The target is a nucleotidyl transferase AbiEii/AbiGii toxin family protein from Candidatus Saccharibacteria.

Target sequence: MLLSRQPNRHAEYLIINEKIKTMNKEEVIKRLGELNFPKDEYYVLSGASLVLRGIREKCSDIDLCISEELFDKVRDRLGMTPDKINTCNFYHLSDSLEIVVDKKSRFNMNKGDDFNLKDLKTILAFKESRNLPKDQQDIINIKNYLRK

Starting minibinder sequence: MSEEEKEEALYQELLETTAKLYAAYADGSPEANERFLKYLKKVIELIEKQEKEFGLSADIAEFKRRAKEITELFAEKQEAAAKQ

The two are predicted to dock like this:
Amino acid sequence: MLLSRQPNRHAEYLIINEKIKTMNKEEVIKRLGELNFPKDEYYVLSGASLVLRGIREKCSDIDLCISEELFDKVRDRLGMTPDKINTCNFYHLSDSLEIVVDKKSRFNMNKGDDFNLKDLKTILAFKESRNLPKDQQDIINIKNYLRK
Amino acid sequence: MSEEEKEEALYQELLETTAKLYAAYADGSPEANERFLKYLKKVIELIEKQEKEFGLSADIAEFKRRAKEITELFAEKQEAAAKQ
Repeated sequence: MLLSRQPNRHAEYLIINEKIKTMNKEEVIKRLGELNFPKDEYYVLSGASLVLRGIREKCSDIDLCISEELFDKVRDRLGMTPDKINTCNFYHLSDSLEIVVDKKSRFNMNKGDDFNLKDLKTILAFKESRNLPKDQQDIINIKNYLRK
Repeated sequence: MSEEEKEEALYQELLETTAKLYAAYADGSPEANERFLKYLKKVIELIEKQEKEFGLSADIAEFKRRAKEITELFAEKQEAAAKQ
């Protein structure tokens, strides 16, 4: 905890507590490394994929898609039991981790050197079709990223 | 045509119908609320058809999440309007 030299410390403590619930890029990478998944058997979805690309600064959770082969290898140690599946077919493993198992035996993603990530043009198309105020900064940043 | 072309066509219909669903939500008029419910039913039907025909994928699971989220937003919006 970094302490201010200023006398009013009570307000600073309240601000610090809110930041504990989000993850920057370094924290996302650390959490993915702890899962110890083979690179070619999963890819990263949604907000965490944008953080790993440097498009967003922070996200609150990690959403993954894994192969059936990987699921069979890791289901026991991760406690991926049917009671963890939500109505959208994601396994809810913690407050910050949800995983869907791909039963089509193929991935729709962008390959990368360190991580495979959900196709960025697909993310952009969805955000543009939804067109909510909360999507506007992501849309701008994704478009700038794709121009490079 | 090919299985891949059929899958892509159904996915595009799902994406377009989802866009209409969100537009109806944003409009919020009584007429738009009726369109919202119609498009929501169609989105659910398309999701079920895609999964049955081509299998579960991350894309389909994400569409389920999107449909669930907008349904909850719509319900909150209707509840707030009733309190006014």

None of these binders has been made or assayed, so every structure and every effect on binding is a prediction.

## Mutant 1: positions 57 and 62

The binder swaps Ser57Arg and Glu62Asp are together predicted to weaken binding, and the starting design remains the incumbent, the best design so far. Glu62, on the binder's third helix, hydrogen-bonds to target Ser46 and lies against target Lys118, forming a salt bridge with it. The shorter aspartate keeps only the bridge, which suggests that reach matters as well as charge. Loop residue 57 still rests on target Lys104, but binder Glu7 loses its bridge to that lysine and binder Leu56 lets go of target Lys103, so either swap could be responsible.

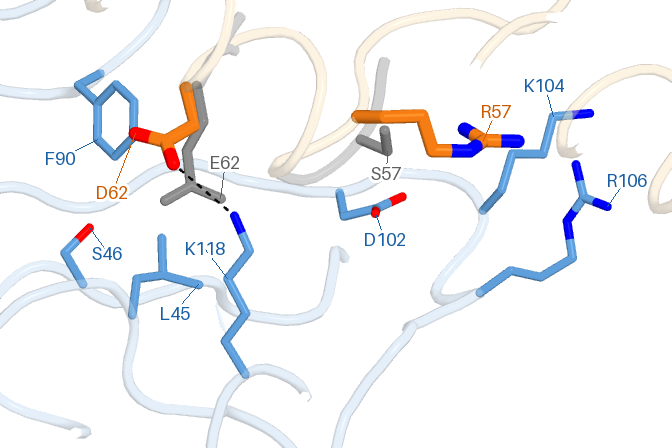
Glu62Asp and Ser57Arg, with old side chains in gray, new ones in orange, and target residues including Ser46, Lys104 and Lys118 in blue. In every panel, a dashed line is a polar contact in that particular model; the text goes by what most predictions agree on, which may be fewer bonds.

## Mutant 2: positions 54 and 65

With Phe54Val and Arg65His, predicted binding is much weaker. Binder Arg65 lies across target Cys88 and Phe90 and forms salt bridges with target Asp63 and Glu98. Histidine, shorter and mostly uncharged, retains only the Cys88 contact. Residue 54, on the binder's second helix, only grazes the target in either form, but contacts from binder Glu4, Leu56 and Ser57 also disappear, so the damage may extend beyond position 65.

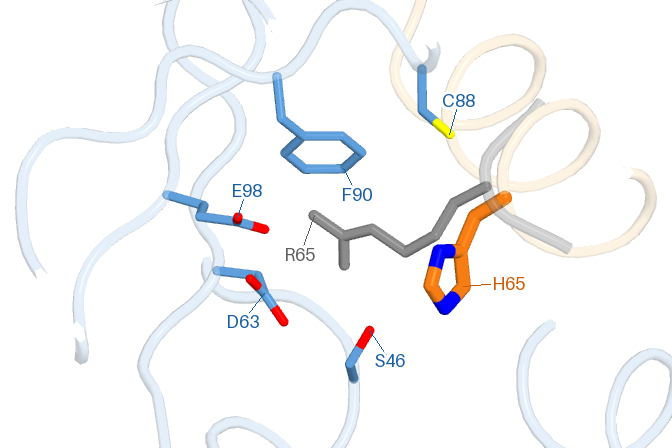
Arg65His beside target Asp63, Cys88, Phe90 and Glu98.

## Mutant 3: positions 22 and 62

The mutant carrying Tyr22Ile and Glu62Trp ranks far lower. It cannot be placed reliably on the target, so its new contacts are unknown. In the incumbent, Tyr22 of the first helix leans on target Arg130, while Glu62 engages target Ser46 and Lys118. A bulky, neutral indole plausibly suits those polar partners poorly, although losing the tyrosine ring may also contribute.

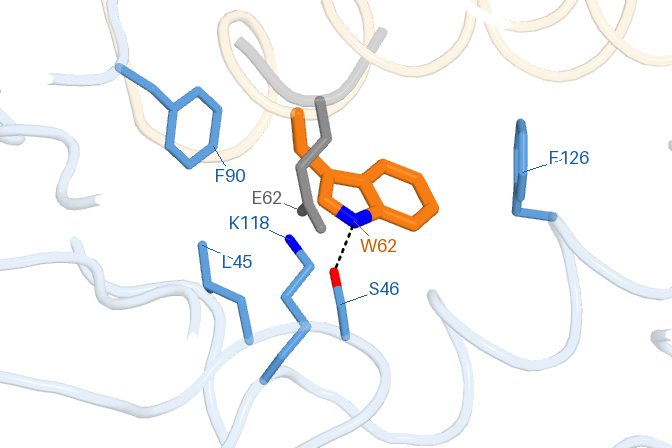
Glu62Trp with target Leu45, Ser46, Phe90 and Lys118.

## Mutant 4: positions 59 and 66

The pair Asp59Tyr and Arg66Met is predicted to be harmless, but brings no clear gain and is not kept. Binder Asp59 gives up a hydrogen bond to target Asn108 and a salt bridge to target Lys118, and the tyrosine settles against target Phe107. Methionine preserves the contact of binder Arg66 with target Phe126 while removing a positive charge near Lys118. Gains and losses may cancel, or both swaps may matter little.

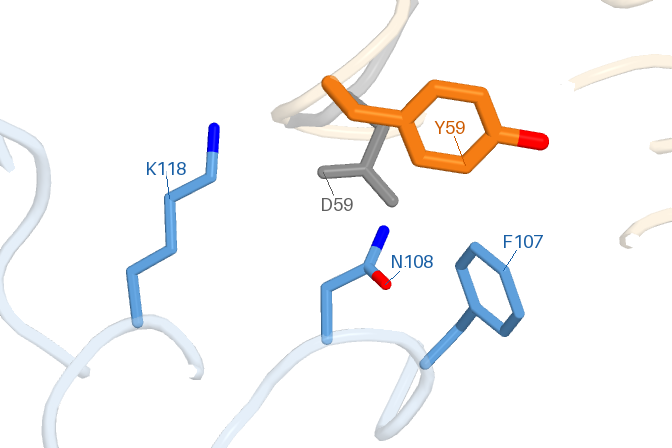
Asp59Tyr near target Phe107, Asn108 and Lys118.

## Mutant 5: positions 50, 57 and 67

Together, Gln50Asn, Ser57Thr and Ala67Val are predicted to strengthen binding, and this mutant becomes the incumbent. The swapped residues' own contacts do not explain the gain: positions 50 and 67 have no lasting contact before or after, and residue 57 leaves target Lys104 to brush target Asp102.

Elsewhere, binder Leu15, Tyr22 and Glu62 gain contacts with target Phe126, Leu132 and Leu45, respectively, while some polar links to target Lys103, Lys104 and Arg106 lapse. The swaps may act indirectly, by adjusting how the helices sit.

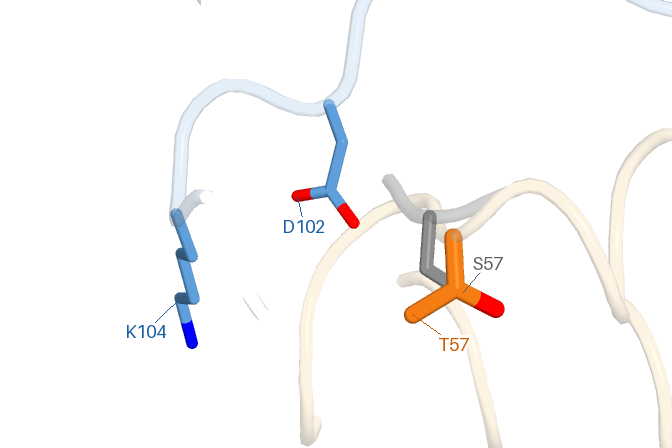
Ser57Thr with target Asp102 and Lys104.

## Mutant 6: positions 61 and 63

Predicted affinity is much lower after Ala61Phe and Phe63Tyr. The methyl group of binder Ala61 sits against target Phe90; phenylalanine also reaches target Asn89 and Val100, while binder Leu56 loses its hold on Asn89. Binder residue 63 meets target Phe126 with either ring. Crowding at position 61 is a reasonable inference, though the new hydroxyl at 63 may carry its own cost.

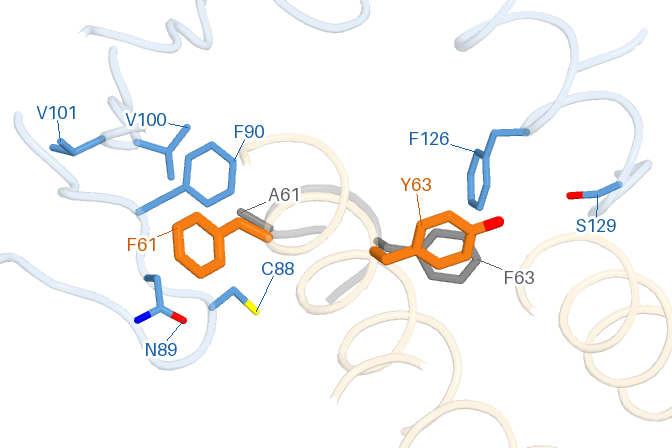
Ala61Phe and Phe63Tyr among target Asn89, Phe90, Val100 and Phe126.

## Mutant 7: positions 59 and 61

Combining Asp59Glu with Ala61Leu is predicted to be very harmful. No dependable bound arrangement emerges, leaving only the old contacts as clues. Glutamate keeps the charge that binder Asp59 offers target Asn108 and Lys118, but on a longer arm. Leucine puts a branched group where a methyl meets target Phe90, which again may be too much bulk.

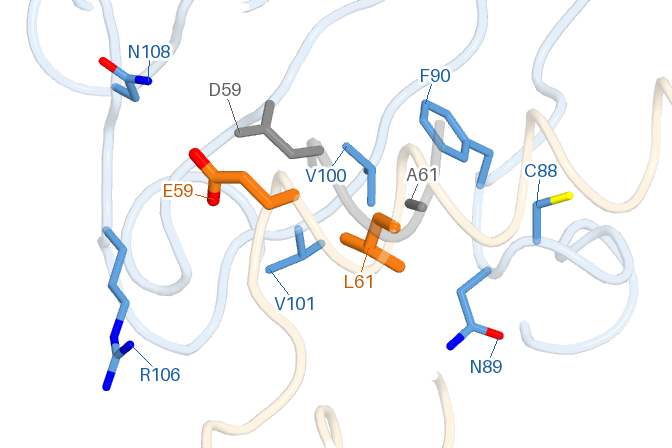
Asp59Glu and Ala61Leu with target Asn89, Phe90, Val100 and Asn108.

## Mutant 8: positions 66 and 68

With Arg66Tyr and Lys68Leu, predicted binding is stronger, and both swaps pass into a new incumbent. Binder Arg66 touches target Phe126 but holds its positive charge close to target Arg130. Tyrosine keeps the Phe126 contact and also lies against target Arg130 and Leu132, apparently exchanging repulsion for useful packing. Binder Thr18 and Tyr22 gain contacts along the same stretch.

Leucine at 68 meets target Cys88 as the lysine does, and its nonpolar surface may suit that neighbor. The share due to each swap is unknown.

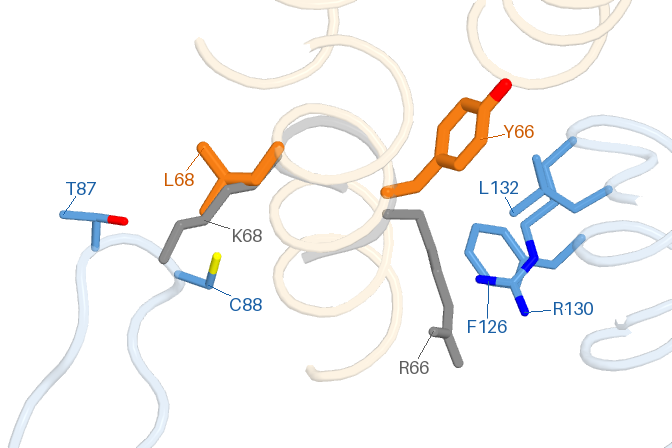
Arg66Tyr and Lys68Leu with target Cys88, Phe126, Arg130 and Leu132.

## Mutant 9: positions 15, 59 and 68

A mutant with Leu15Glu, Asp59Glu and Leu68Tyr ranks far below the incumbent. Leu15, on the binder's first helix, covers target Ala125 and Ser129, whereas glutamate finds no stable partner. Lengthening binder Asp59 reduces its bonds with target Asn108 and Lys118 to glancing contacts. Tyrosine at 68 keeps target Cys88 and adds target Thr87, without rescuing the set. Since mutant 4 tolerates losing the Asp59 bonds, that loss alone may not explain the drop.

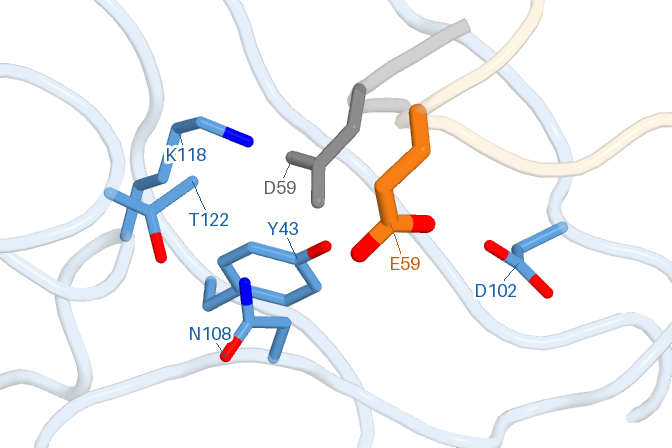
Asp59Glu near target Tyr43, Asn108 and Lys118.

## Mutant 10: positions 57, 65 and 66

Thr57Arg, Arg65Trp and Tyr66Glu are jointly predicted to weaken binding sharply. Binder residue 57, previously in light contact, now presses a positive charge against target Arg106. Tryptophan at 65 keeps target Cys88 and Phe90 and spreads further, but forms no salt bridges. Glutamate at 66 bridges to target Arg130 yet loses target Leu132, and the contacts that binder Thr18 and Tyr22 gain in mutant 8 vanish. The new charge pair evidently cannot offset the other changes.

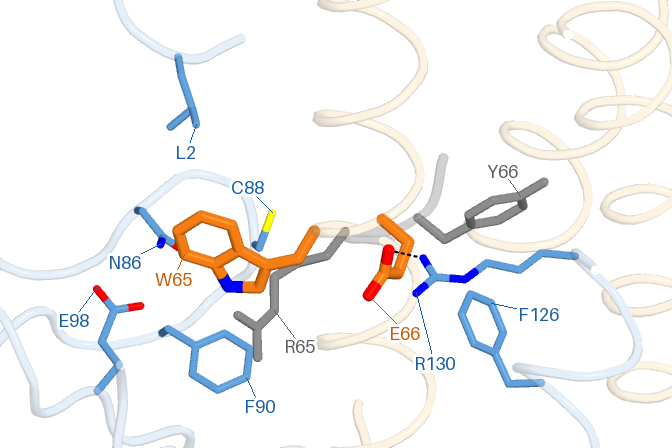
Arg65Trp and Tyr66Glu with target Cys88, Phe90, Glu98, Phe126 and Arg130.

## Mutant 11: positions 62 and 65

Glu62Tyr with Arg65Asp gives lower predicted affinity. The tyrosine keeps target Leu45, touches target Phe90 and Phe126, and hydrogen-bonds to target Asp63, but forfeits the glutamate's bonds to target Ser46 and Lys118. Aspartate at 65, like histidine earlier, holds only target Cys88. It is probably too short to cover the surface that arginine spans.

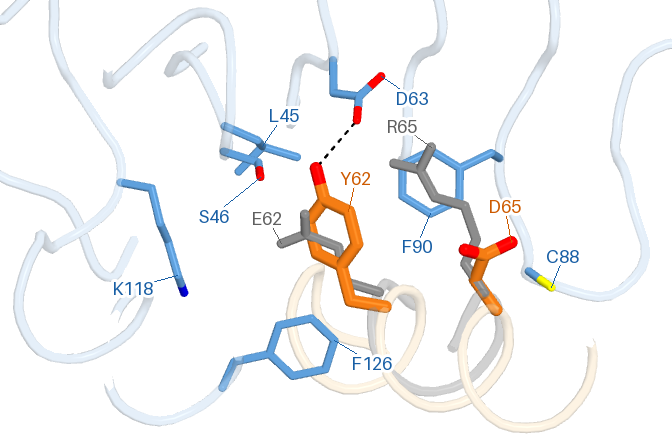
Glu62Tyr and Arg65Asp among target Ser46, Asp63, Cys88, Phe90 and Lys118.

## Mutant 12: positions 7 and 22

The first-helix pair Glu7Gln and Tyr22Leu is predicted to be harmful. Neutralizing binder Glu7 turns its salt bridge with target Arg106 into a faint contact. Leucine at 22 still meets target Arg130 and Asn131, but misses target Leu132, which the longer tyrosine reaches. Either loss could account for the result.

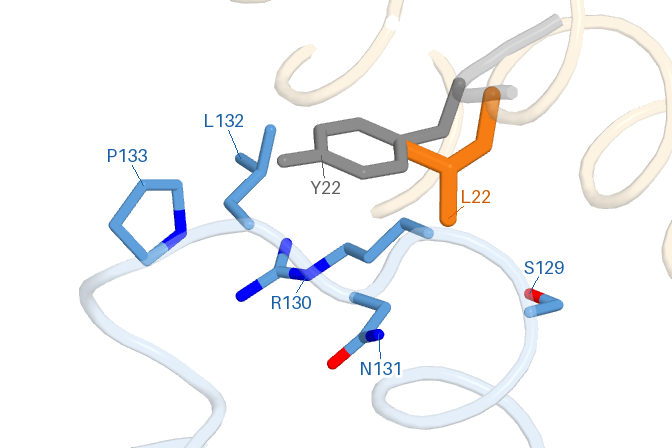
Tyr22Leu beside target Arg130, Asn131 and Leu132.

## Mutant 13: positions 22, 59 and 65

Predicted binding is weaker with Tyr22Phe, Asp59Met and Arg65Leu. Phenylalanine also misses target Leu132, hinting that the tyrosine hydroxyl supplies the extra reach. Methionine at 59 abandons target Asn108 and Lys118, and leucine at 65 stays on target Cys88 and Phe90 without the arginine's salt bridges. New backbone hydrogen bonds linking binder Leu15 and Ala19 to target Ser129 do not appear to repay these losses.

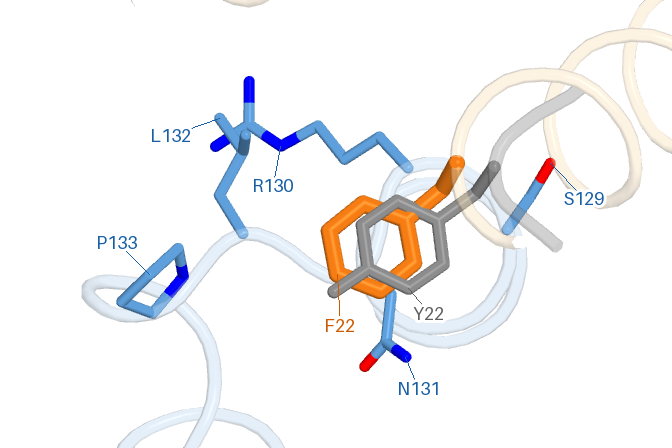
Tyr22Phe beside target Ser129, Arg130, Asn131 and Leu132.

## Mutant 14: positions 51 and 65

Glu51Ile and Arg65Glu leave predicted affinity about the same, and the incumbent stays. Binder residue 51 loses only a marginal contact with target Asn89. The charge reversal at 65 is more striking, since it removes the bridges to target Asp63 and Glu98 and sets a like charge beside the latter. Glutamate does, however, still lie on target Cys88 and Phe90, and new hydrogen bonds join binder Leu15 to target Ser129 and binder Lys64 to the backbone of target Thr87.

The arginine's bridges thus seem dispensable in this setting. Packing may count for more than charge at 65, although compensation by the other changes remains possible.

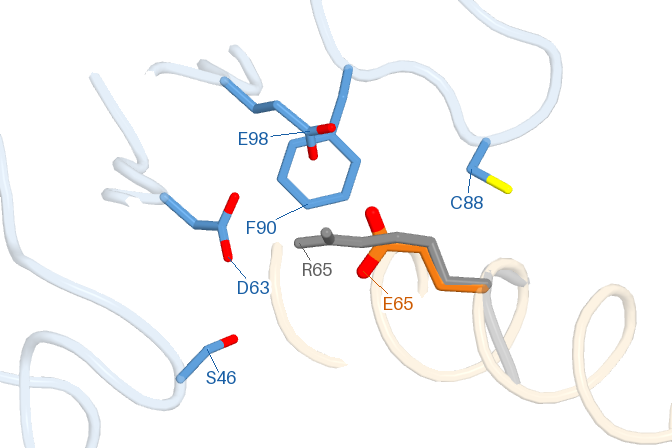
Arg65Glu with target Asp63, Cys88, Phe90 and Glu98.

## Mutant 15: positions 15, 19 and 58

The combination of Leu15Val, Ala19Asn and Ala58Pro ranks much lower. The shorter valine loses target Ala125 and only skims target Ser129, while binder residue 19 stays peripheral. Ala58, at the start of the binder's third helix, nestles against target Leu45 and Cys65; proline keeps both and adds target Val100. Its rigid ring may strain the local fit, or the lost leucine packing may dominate.

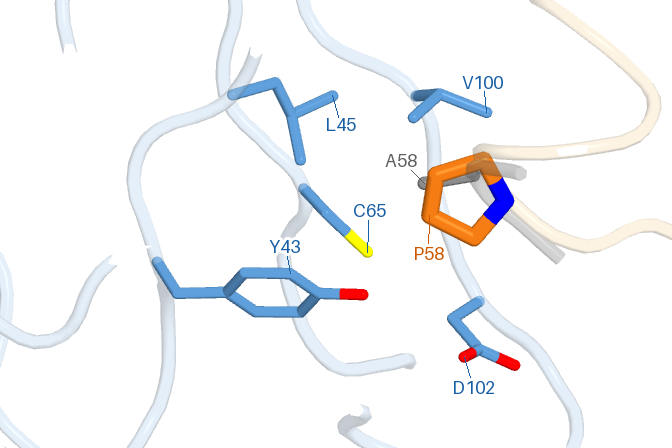
Ala58Pro near target Leu45, Cys65 and Val100.

## Mutant 16: positions 61 and 68

Ala61Trp and Leu68His are predicted to weaken binding greatly. Histidine retains the leucine's contact with target Cys88. Tryptophan extends from target Phe90 onto Asn89 and Val100, while binder Leu56 and Lys64 both lose Asn89. The resemblance to mutant 6 suggests that a large residue at 61 gains its contacts by displacing its neighbors.

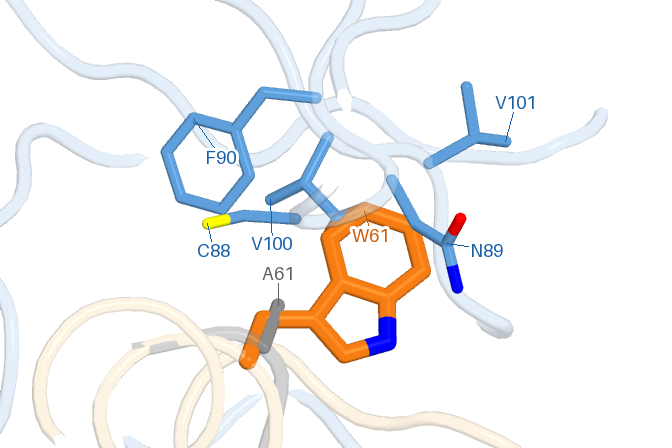
Ala61Trp among target Asn89, Phe90 and Val100.

## Mutant 17: positions 62, 63 and 70

With Glu62Leu, Phe63Glu and Ile70Tyr, predicted affinity is far lower. Leucine at 62 touches target Phe90 and Lys118, but can form neither the salt bridge nor the hydrogen bond to target Ser46. Glutamate at 63 gives up the ring contact with target Phe126, and binder Leu15 and Thr18 lose packing as well. Polar and nonpolar groups seem mismatched to their surroundings here, and closer contact between binder residue 70 and target Leu132 does not compensate.

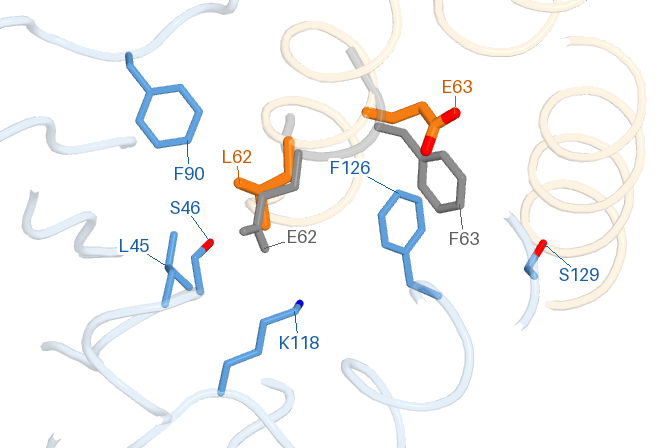
Glu62Leu and Phe63Glu with target Ser46, Phe90, Lys118 and Phe126.

## Mutant 18: positions 51, 55 and 64

The set Glu51Asp, Gly55Asp and Lys64Ile is predicted to be highly harmful. Binder Gly55 makes a backbone hydrogen bond to target Arg106; aspartate instead rests on target Lys104, perhaps because the loop needs glycine's conformational freedom. Isoleucine at 64 keeps target Cys88 but lacks the lysine's hydrogen bond to target Asn89, and residue 51 loses its slight contact there. Binder Leu68 also slips off Cys88.

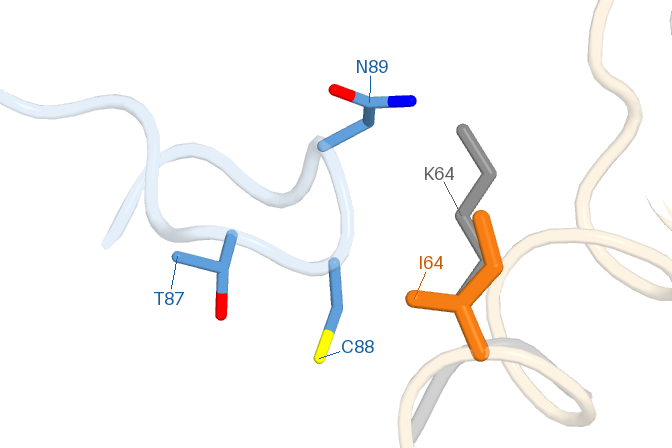
Lys64Ile beside target Thr87, Cys88 and Asn89.

## The final design and the target's preferences

The best design is mutant 8, which carries Gln50Asn, Ser57Thr, Arg66Tyr, Ala67Val and Lys68Leu. It ranks far higher than the starting design, and its interface is predicted with confidence.

Final sequence: MSEEEKEEALYQELLETTAKLYAAYADGSPEANERFLKYLKKVIELIEKNEKEFGLTADIAEFKRYVLEITELFAEKQEAAAKQ

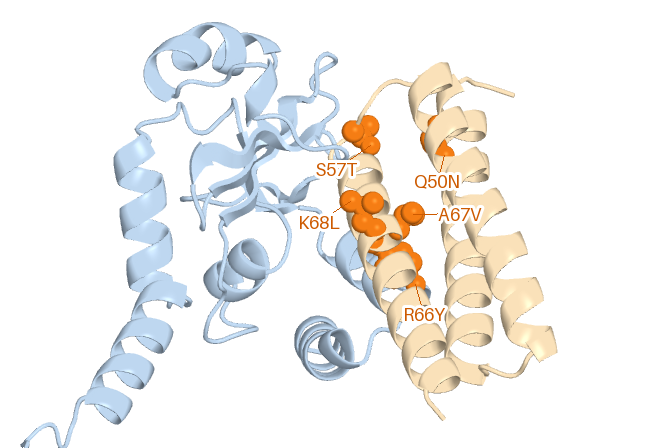
The whole final complex, with the target in pale blue, the binder in pale orange and side chains that differ from the start as orange spheres.

Because every mutant combines swaps, preferences at single positions are inferences. The binder's third helix carries most of the interface. There the predictions favor alanine at 58, against target Leu45 and Cys65, and at 61, against target Phe90. They favor glutamate at 62, which reaches both target Ser46 and Lys118, with phenylalanine at 63 on target Phe126 and tyrosine at 66 spanning target Phe126, Arg130 and Leu132. Binder Lys64 and Leu68 cover target Cys88, the lysine also bonding to target Asn89.

Binder Asp59 and Arg65 are sound defaults, though each is replaced once without net predicted cost. Position 65 appears to prefer a long, flexible side chain lying across target Cys88 and Phe90. Outside this helix, the predictions favor keeping binder Glu7 and Gly55 for target Arg106, Leu15 for target Ala125 and Ser129, and Tyr22 for the target stretch from Arg130 to Leu132.

The predictions argue against enlarging binder Ala61, shortening or neutralizing Glu62, and placing arginine at 57 or 66 beside the target's basic residues. Extra contacts alone are a poor guide: this target appears to favor small side chains where the helix comes close, and aromatic rings where there is room to lay them down.